A binder at this site faces a mixed chemical problem: it must cover exposed leucines and valines, offer hydrogen bonds to loop backbone, and accommodate charges of both signs nearby. The target is an anti-sigma factor antagonist from a Planctomycetota bacterium, and the binder is an antibody Fv. Every structure here is modelled, and every effect on binding comes from a computed interface score rather than an experiment.

Target: MRKFELKTQIVQKTLCARLSSDVDSGNAVILRSELAKAIQNGPPVVLLDLADVRKMDSAGIAVLVEMHDRLKQEGRQMGLINTPETVRGLLELLGVFEIYADMETGLKATKKLQANWQRLHDPTKPVE

Starting design: VH: EVQLQQSGPELVKPGASVKMSCKASGYILFLSLLHWVKQKPGQGLEWIGYILPFLGLIKYNEKFKGKATLTSDKSSSTAYMELSSLTSEDSAVYYCARGSRLPYWGQGTLVTVSA VL: DIVMTQSPATLSVTPGDRVSLSCRASQSIGVIVHWYRQKSHESPRLLIKYLSNLASGIPSRFSGSGSGSDFTLSINSVEPEDVGVYYCQNNRGNPYTFGSGTKLEIK

Folding the sequences together gives this model.
């Protein structure tokens, strides 16, 4: 069994979160809690890196949809990067997510959104 | 580019119900987030709700709860919307649209409620 | 519900003009705002997503900007094919709401 692992960093004022676990029913509870913590009080753009994700099912994907919707309700965006080829078609057909090839492409695609958001908000301050 | 095909125009009497369809090829609508939107003549667009059958998700605009019912059929790759207890206020074009950002819209179904 | 107020209701222009269409949200929706164009006898088409990002296949003469509750769609050189009604949308949800539209006409 792979241990759950979520590594985060800030790159160009964007939260980049790399997930190294399954996106499935076996991990749904910990995935939900750890992603929710990671995105709390963060930048306007979150890029979820899926390069190391091995398995994906509807239960795990539902957690990602929940996080996407939570960010939207806060005026924020979630994007997926480095999506494994085996699941990319499914994620595109769902029609929920912004999907970018890699971090460079994702950062480029969200640059204007970042600039506009920072002019309107102070994204580094915690939300009380 | 995915095309969404909607059922033809409906002329119905007040108090009746109407069920319209939205189709795509293969299993696309079973896997896809699908929105329904109302447009009265000369007026703007009004969101009714969405369905995502793959995840078992359905959400309604509170304004349309009890008026609209969203369903889907996996085997035929068809989504449906039923409008109940029709009044003249329900006369409109109804669109299905695929995806969170609504990039793909059907051609619309005209519903006319006439005594 | 978040009300999206668009102005002007109608805008008559000459090809080549630079135009700006205004949209105001009744409360801040951040950057989760989209723009659509509906040509006569057609369904709406997505033009701009997330305040400022062009949708696939949309010409670079279109642009979007805004301030969390005040949004602008700009066309830097209007072409005859741009005739139609333009809608902004609150895509933050609860519920999703559209503006009343701005009709763009050619003189």
């Amino acid at each position: 069994m792979r241990k759950f692992e979520l590594k985060t960093q800030i790159v160009q004022k964007t939260l980049c979160a790399r997930l190294s676990s399954d996106v499935d029913s076996g991990n749904a509870v910990i995935l939900r809690s750890e992603l929710a913590k990671a995105i709390q009080n963060g930048p306007p753009v979150v890029l979820l890196d899926l390069a190391d994700v091995r398995k994906m099912d509807s239960a795990g994907i539902a957690v990602l949809v929940e996080m996407h919707d939570r960010l939207k309700q806060e005026g924020r965006q979630m994007g997926l990067i480095n999506t494994p080829e085996t699941v990319r078609g499914l994620l595109e057909l769902l029609g929920v997510f912004e999907i970018y090839a890699d971090m460079e492409t994702g950062l480029k695609a969200t640059k204007k959104l970042q600039a506009n958001w920072q002019r309107l908000h102070d994204p580094t301050k915690p939300v009380e | 580019e995915v095309q969404l095909q909607q059922s033809g125009p409906e002329l119905v009497k007040p108090g009746a119900s109407v069920k319209m369809s939205c189709k795509a090829s293969g299993y696309i609508l079973f896997l896809s987030l699908l929105h329904w939107v109302k447009q009265k003549p000369g007026q703007g667009l009004e969101w009714i709700g969405y369905i995502l059958p793959f995840l078992g998700l359905i959400k309604y605009n509170e304004k349309f709860k009890g008026k609209a019912t969203l369903t889907s059929d996996k085997s035929s790759s068809t989504a449906y919307m039923e409008l109940s207890s029709l009044t003249s206020e329900d006369s409109a074009v109804y669109y299905c649209a695929r995806g969170s950002r609504l990039p793909y819209w059907g051609q619309g179904t005209l519903v006319t409620v006439s005594a | 519900d978040i009300v999206m107020t668009q102005s002007p209701a109608t805008l008559s222009v000459t090809p080549g003009d630079r135009v700006s269409l205004s949209c105001r949200a009744s409360q801040s929706i951040g950057v989760i705002v989209h723009w659509y164009r509906q040509k006569s006898h057609e369904s709406p088409r997505l033009l701009i997503k997330y305040l400022s990002n062009l949708a696939s296949g949309i010409p670079s003469r279109f642009s979007g900007s805004g301030s969390g509750s005040d949004f602008t769609l700009s066309i830097n050189s209007v072409e005859p094919e741009d005739v139609g009604v333009y809608y902004c949308q609150n895509n933050r949800g609860n519920p999703y709401t559209f503006g009343s539209g701005t009709k763009l006409e050619i003189k």

Binder residues carry H: or L: for the heavy or light chain, and target residues have no prefix. Numbering runs sequentially along each chain. The starting design serves as the current lead until a trial outranks it.

Trial 1 makes two substitutions, G to S at position H:99 in CDR-H3 and K to N at framework position L:49, and ranks lower. Serine, like glycine, only grazes G95, while asparagine gives up the salt bridge to E98. That lost charge pair is the likelier cause.

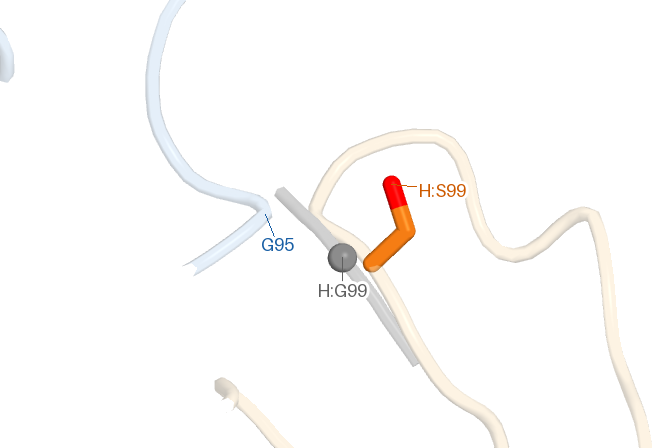
G to S at position H:99 beside G95, with the old side chain gray, the new one orange and the target blue. These views use one predicted model apiece and draw its polar contacts as dashes; the text follows the consensus of the predictions, so the two can differ.

Trial 2 combines S to N at position H:32 in CDR-H1 with R to Y at position H:101 in CDR-H3. Predicted binding is greatly reduced. Asparagine loses the hydrogen bond to the L93 backbone. Tyrosine hydrogen bonds to E98, but replaces neither arginine's salt bridge there nor its bonds to the V96 and F97 backbone.

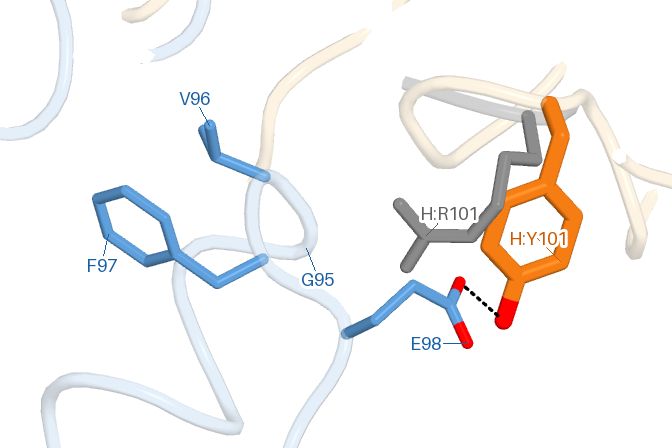
R to Y at position H:101, with target residues G95 to E98.

In trial 3, S to T at position L:52 in CDR-L2 and G to L at position L:93 in CDR-L3 are together predicted to be beneficial. Threonine rests against K112, which serine only brushed, and leucine reaches Q73, where glycine had no stable contact. The added packing plausibly outweighs hydrogen bonds lost at K72. Both substitutions enter the current lead.

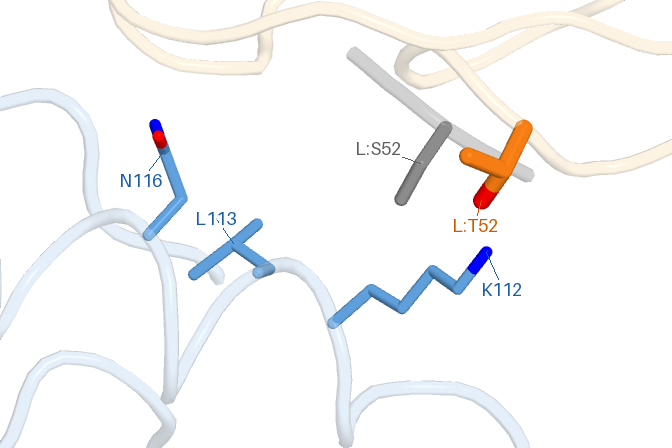
S to T at position L:52, near K112, L113 and N116.

Trial 4, with L to V at position H:33 in CDR-H1 and R to S at position L:92 in CDR-L3, is predicted to be about neutral. Valine preserves the backbone bond to L94 and the contact with V96. Serine trades arginine's contacts along Q73 to G75 for a bond to the K72 backbone. Neither is kept.

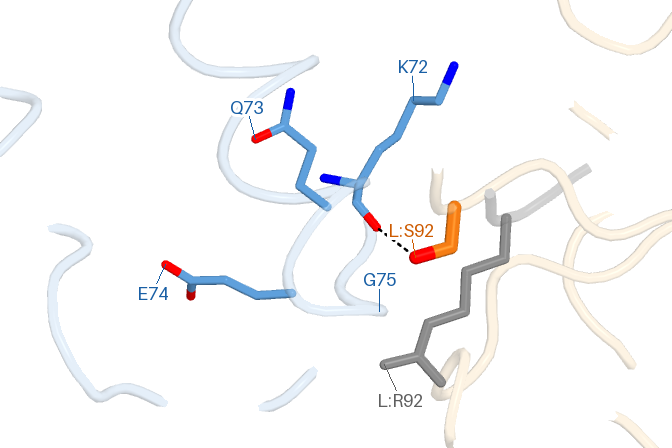
R to S at position L:92, alongside K72 to G75.

Trial 5 changes R to H at position L:92 and L to N at position L:93, and is inferior by the score. Histidine holds on to Q73 but no longer covers E74 or G75, and asparagine loses leucine's contact with Q73. Thinner coverage by CDR-L3 may explain the decline.

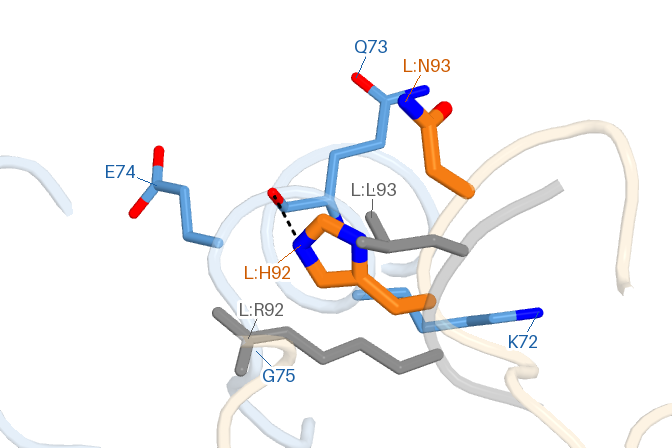
R to H at position L:92 and L to N at position L:93, with K72 to G75.

Trial 6 pairs L to Y at position H:33 with the reversion T to S at position L:52, and ranks far lower. Tyrosine still meets V96, but the backbone bond to L94 disappears, perhaps because the hydroxyl-bearing ring shifts the loop. Serine also gives up close contact with K112, so the cost may be shared.

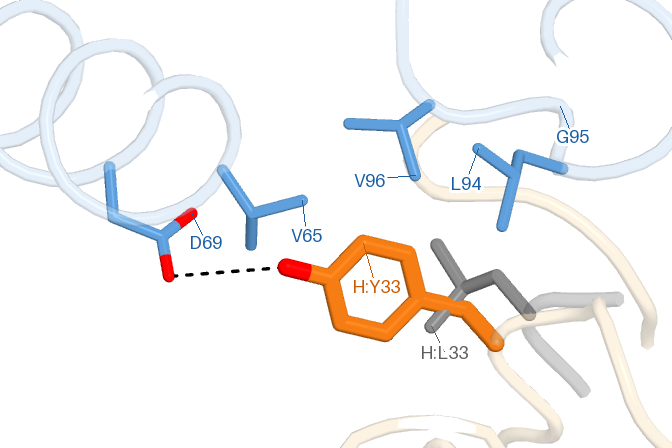
L to Y at position H:33, among V65, D69, L94 and V96.

In trial 7, L to Q at position H:55 in CDR-H2 and I to L at position L:32 in CDR-L1 are jointly predicted to be very harmful. Glutamine retains I61 and A62 but loses S58 and V65, whereas L:L32 keeps isoleucine's partners. A polar amide probably suits this largely nonpolar helix face poorly.

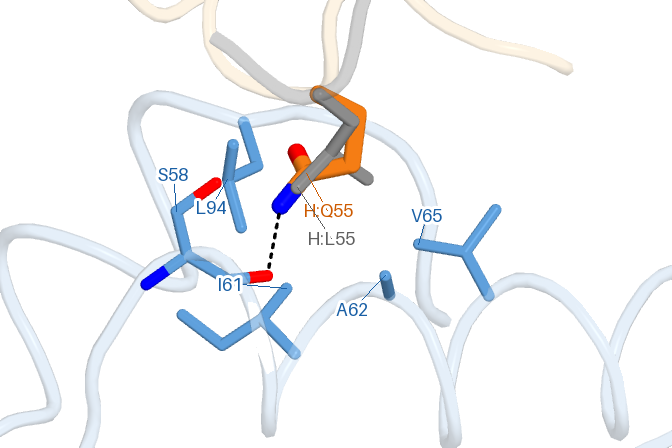
L to Q at position H:55, facing S58, I61, A62 and V65.

Trial 8 alters CDR-H3, with R to T at position H:98 and R to Y at position H:101, and predicted binding is reduced. The arginines' bonds to the backbone of L93, V96 and F97 vanish, along with a salt bridge to E98. Arginine's long reach and multiple donors appear well matched to these carbonyls and the adjacent carboxylate.

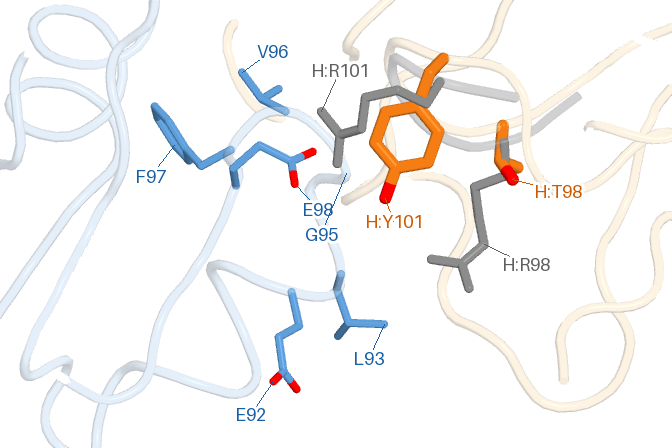
R to Y at position H:101 and R to T at position H:98, with L93, V96, F97 and E98.

Trial 9 introduces Y to T at position L:50 in CDR-L2 and R to K at position L:92, a pair predicted to be deleterious. The small threonine loses tyrosine's contact with E98. Lysine conserves the positive charge, but drops the bond to the Q73 backbone and the contact with E74. Either substitution could be responsible.

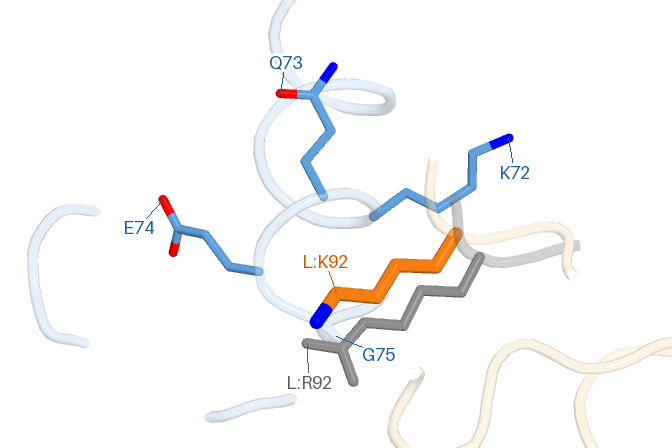
R to K at position L:92, next to K72 to G75.

Trial 10 tests S to W at position H:32 with R to Q at position L:92, and ranks lower. Despite its size, tryptophan only skims L93 and L94, and serine's hydrogen bond is gone. Glutamine bonds to the backbone of K72 and R76 instead of Q73. The uncompensated loss at H:32 is a plausible contributor.

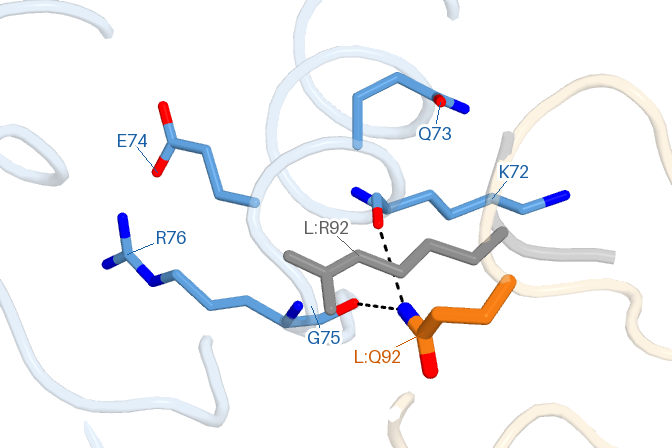
R to Q at position L:92, with K72 to R76.

Trial 11 enlarges two CDR-H2 residues, F to W at position H:54 and L to F at position H:55, and is far inferior by the score. Both touch the same target residues as before, so the contacts do not explain the result. Crowding is one possibility.

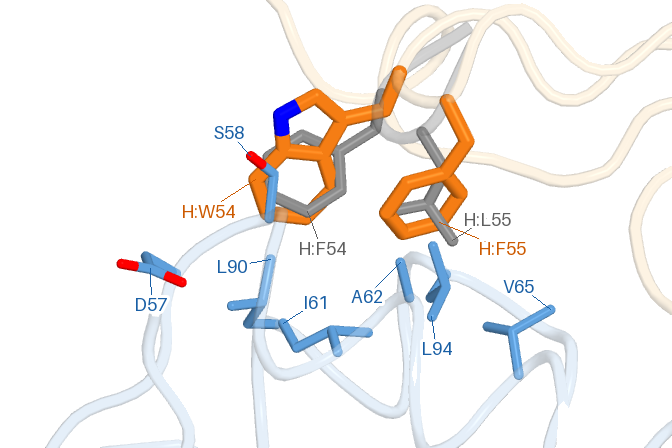
L to F at position H:55 and F to W at position H:54, with S58, I61, V65, L90 and L94.

In trial 12, F to Y at position H:54 accompanies N to T at position L:53 in CDR-L2, and predicted binding is essentially unchanged. Tyrosine lies against S58, I61, L90 and L94 as phenylalanine does, suggesting room for a hydroxyl. Position L:53 stays peripheral, near A109. The current lead stands.

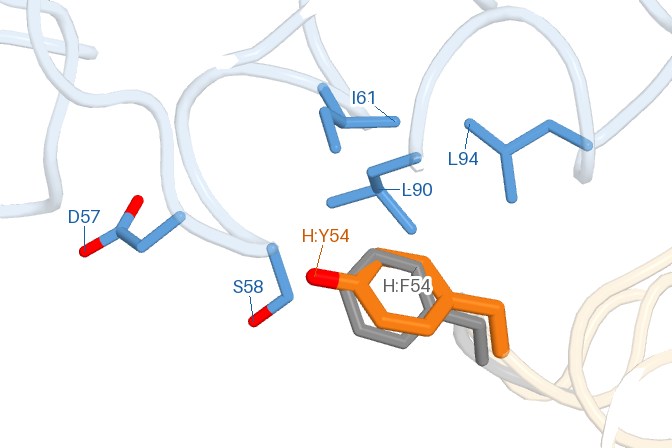
F to Y at position H:54, among S58, I61, L90 and L94.

Trial 13 brings S to D at position H:100 in CDR-H3 and I to L at position L:29 in CDR-L1, and is superior by the score. Aspartate keeps the backbone pairing with G95, adds a salt bridge to K72 and hydrogen bonds to H68. This charge match is the likeliest explanation. L:L29 only grazes G75, though it could help indirectly, since nearby L:V31 gains a backbone bond to that glycine. Both substitutions are carried forward.

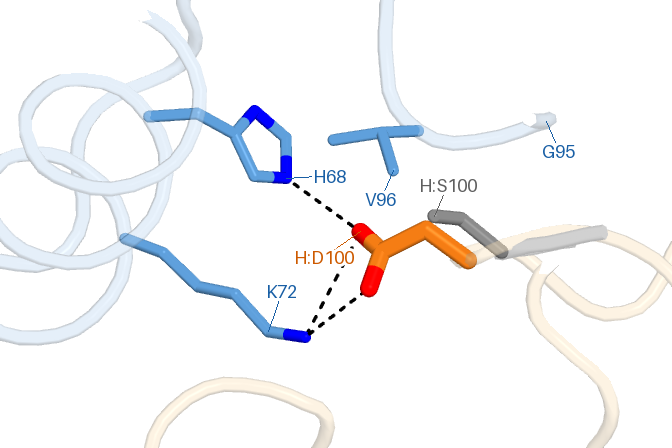
S to D at position H:100, with H68, K72, G95 and V96.

Trial 14, with L to F at position H:33 and Y to R at position L:96 in CDR-L3, is predicted to be harmful. Phenylalanine maintains leucine's interactions with L94 and V96. Arginine, however, replaces a ring resting against K72 with a like charge, making repulsion the more probable cause.

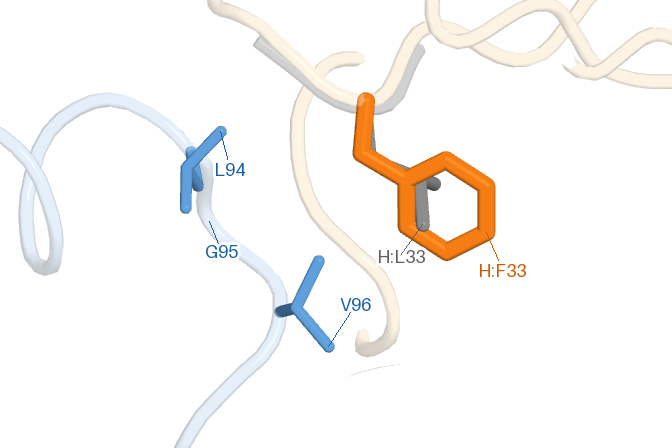
L to F at position H:33, beside L94, G95 and V96.

For trial 15, V to I at position L:31 in CDR-L1 and N to T at position L:53 are predicted to be harmless, with no clear gain. Isoleucine keeps the G75 bond and the L113 contact while exchanging R76 for P44 and Q77. Threonine again sits at the margin. Neither is adopted.

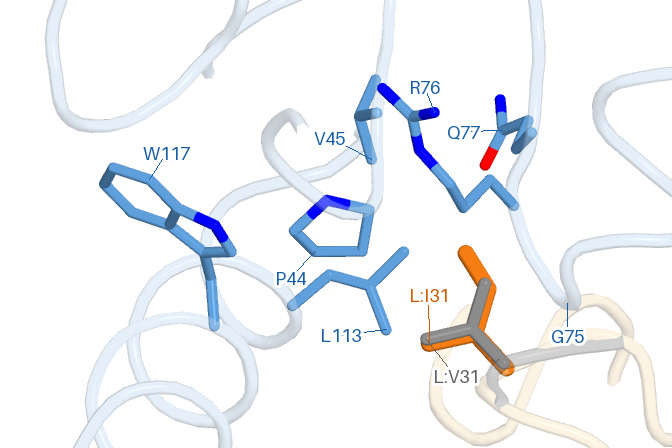
V to I at position L:31, near P44, G75, Q77 and L113.

Trial 16 combines S to M at position H:32 with G to S at position L:30 in CDR-L1, and ranks about level with the current lead, which is retained. Methionine replaces the hydrogen bond to L93 with packing against it. L:S30 bonds to the G75 backbone as L:V31 loses its own bond there. These exchanges seem to cancel.

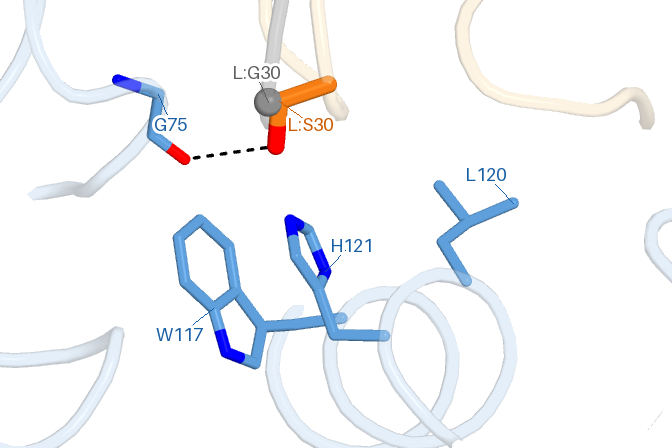
G to S at position L:30, with G75, W117, L120 and H121.

The best design overall comes from trial 13. It ranks higher than the start and differs from it by H:D100, L:L29, L:T52 and L:L93.

Final design: VH: EVQLQQSGPELVKPGASVKMSCKASGYILFLSLLHWVKQKPGQGLEWIGYILPFLGLIKYNEKFKGKATLTSDKSSSTAYMELSSLTSEDSAVYYCARGDRLPYWGQGTLVTVSA VL: DIVMTQSPATLSVTPGDRVSLSCRASQSLGVIVHWYRQKSHESPRLLIKYLTNLASGIPSRFSGSGSGSDFTLSINSVEPEDVGVYYCQNNRLNPYTFGSGTKLEIK

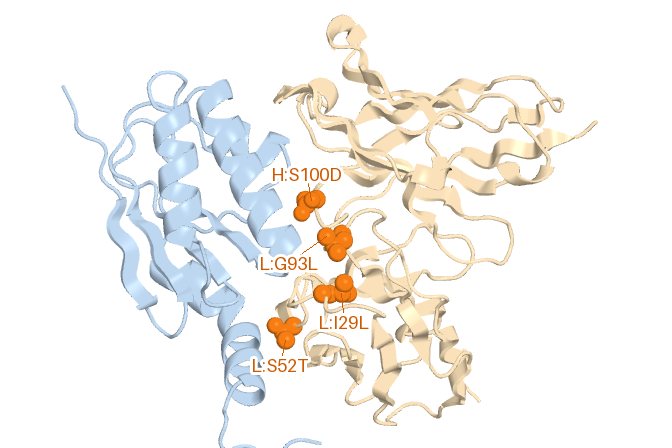
The final complex, with the target pale blue, the binder pale orange and the substituted side chains as orange spheres.

Because substitutions come in pairs, preferences at single positions remain inferences. On the nonpolar helices, the predictions favor moderately sized hydrophobic side chains: leucine or valine at H:33 with its backbone bond to L94 intact, phenylalanine or tyrosine at H:54, and leucine at H:55. At H:32 they accept a residue that engages L93, whether by serine's hydrogen bond or methionine's packing.

Around that patch, they favor complementary charges and donors for exposed backbone: aspartate at H:100 facing H68 and K72, H:R101 and L:K49 at E98, and H:R98 at the L93 carbonyl. On the light chain, they favor the coverage given by L:Y50, L:T52, L:R92 and L:L93, although serine at L:92 is tolerated in one pairing. They argue against removing the positive partners of E98, placing a positive charge beside K72, putting tyrosine at H:33 or a polar amide at H:55, and enlarging H:54 and H:55 together.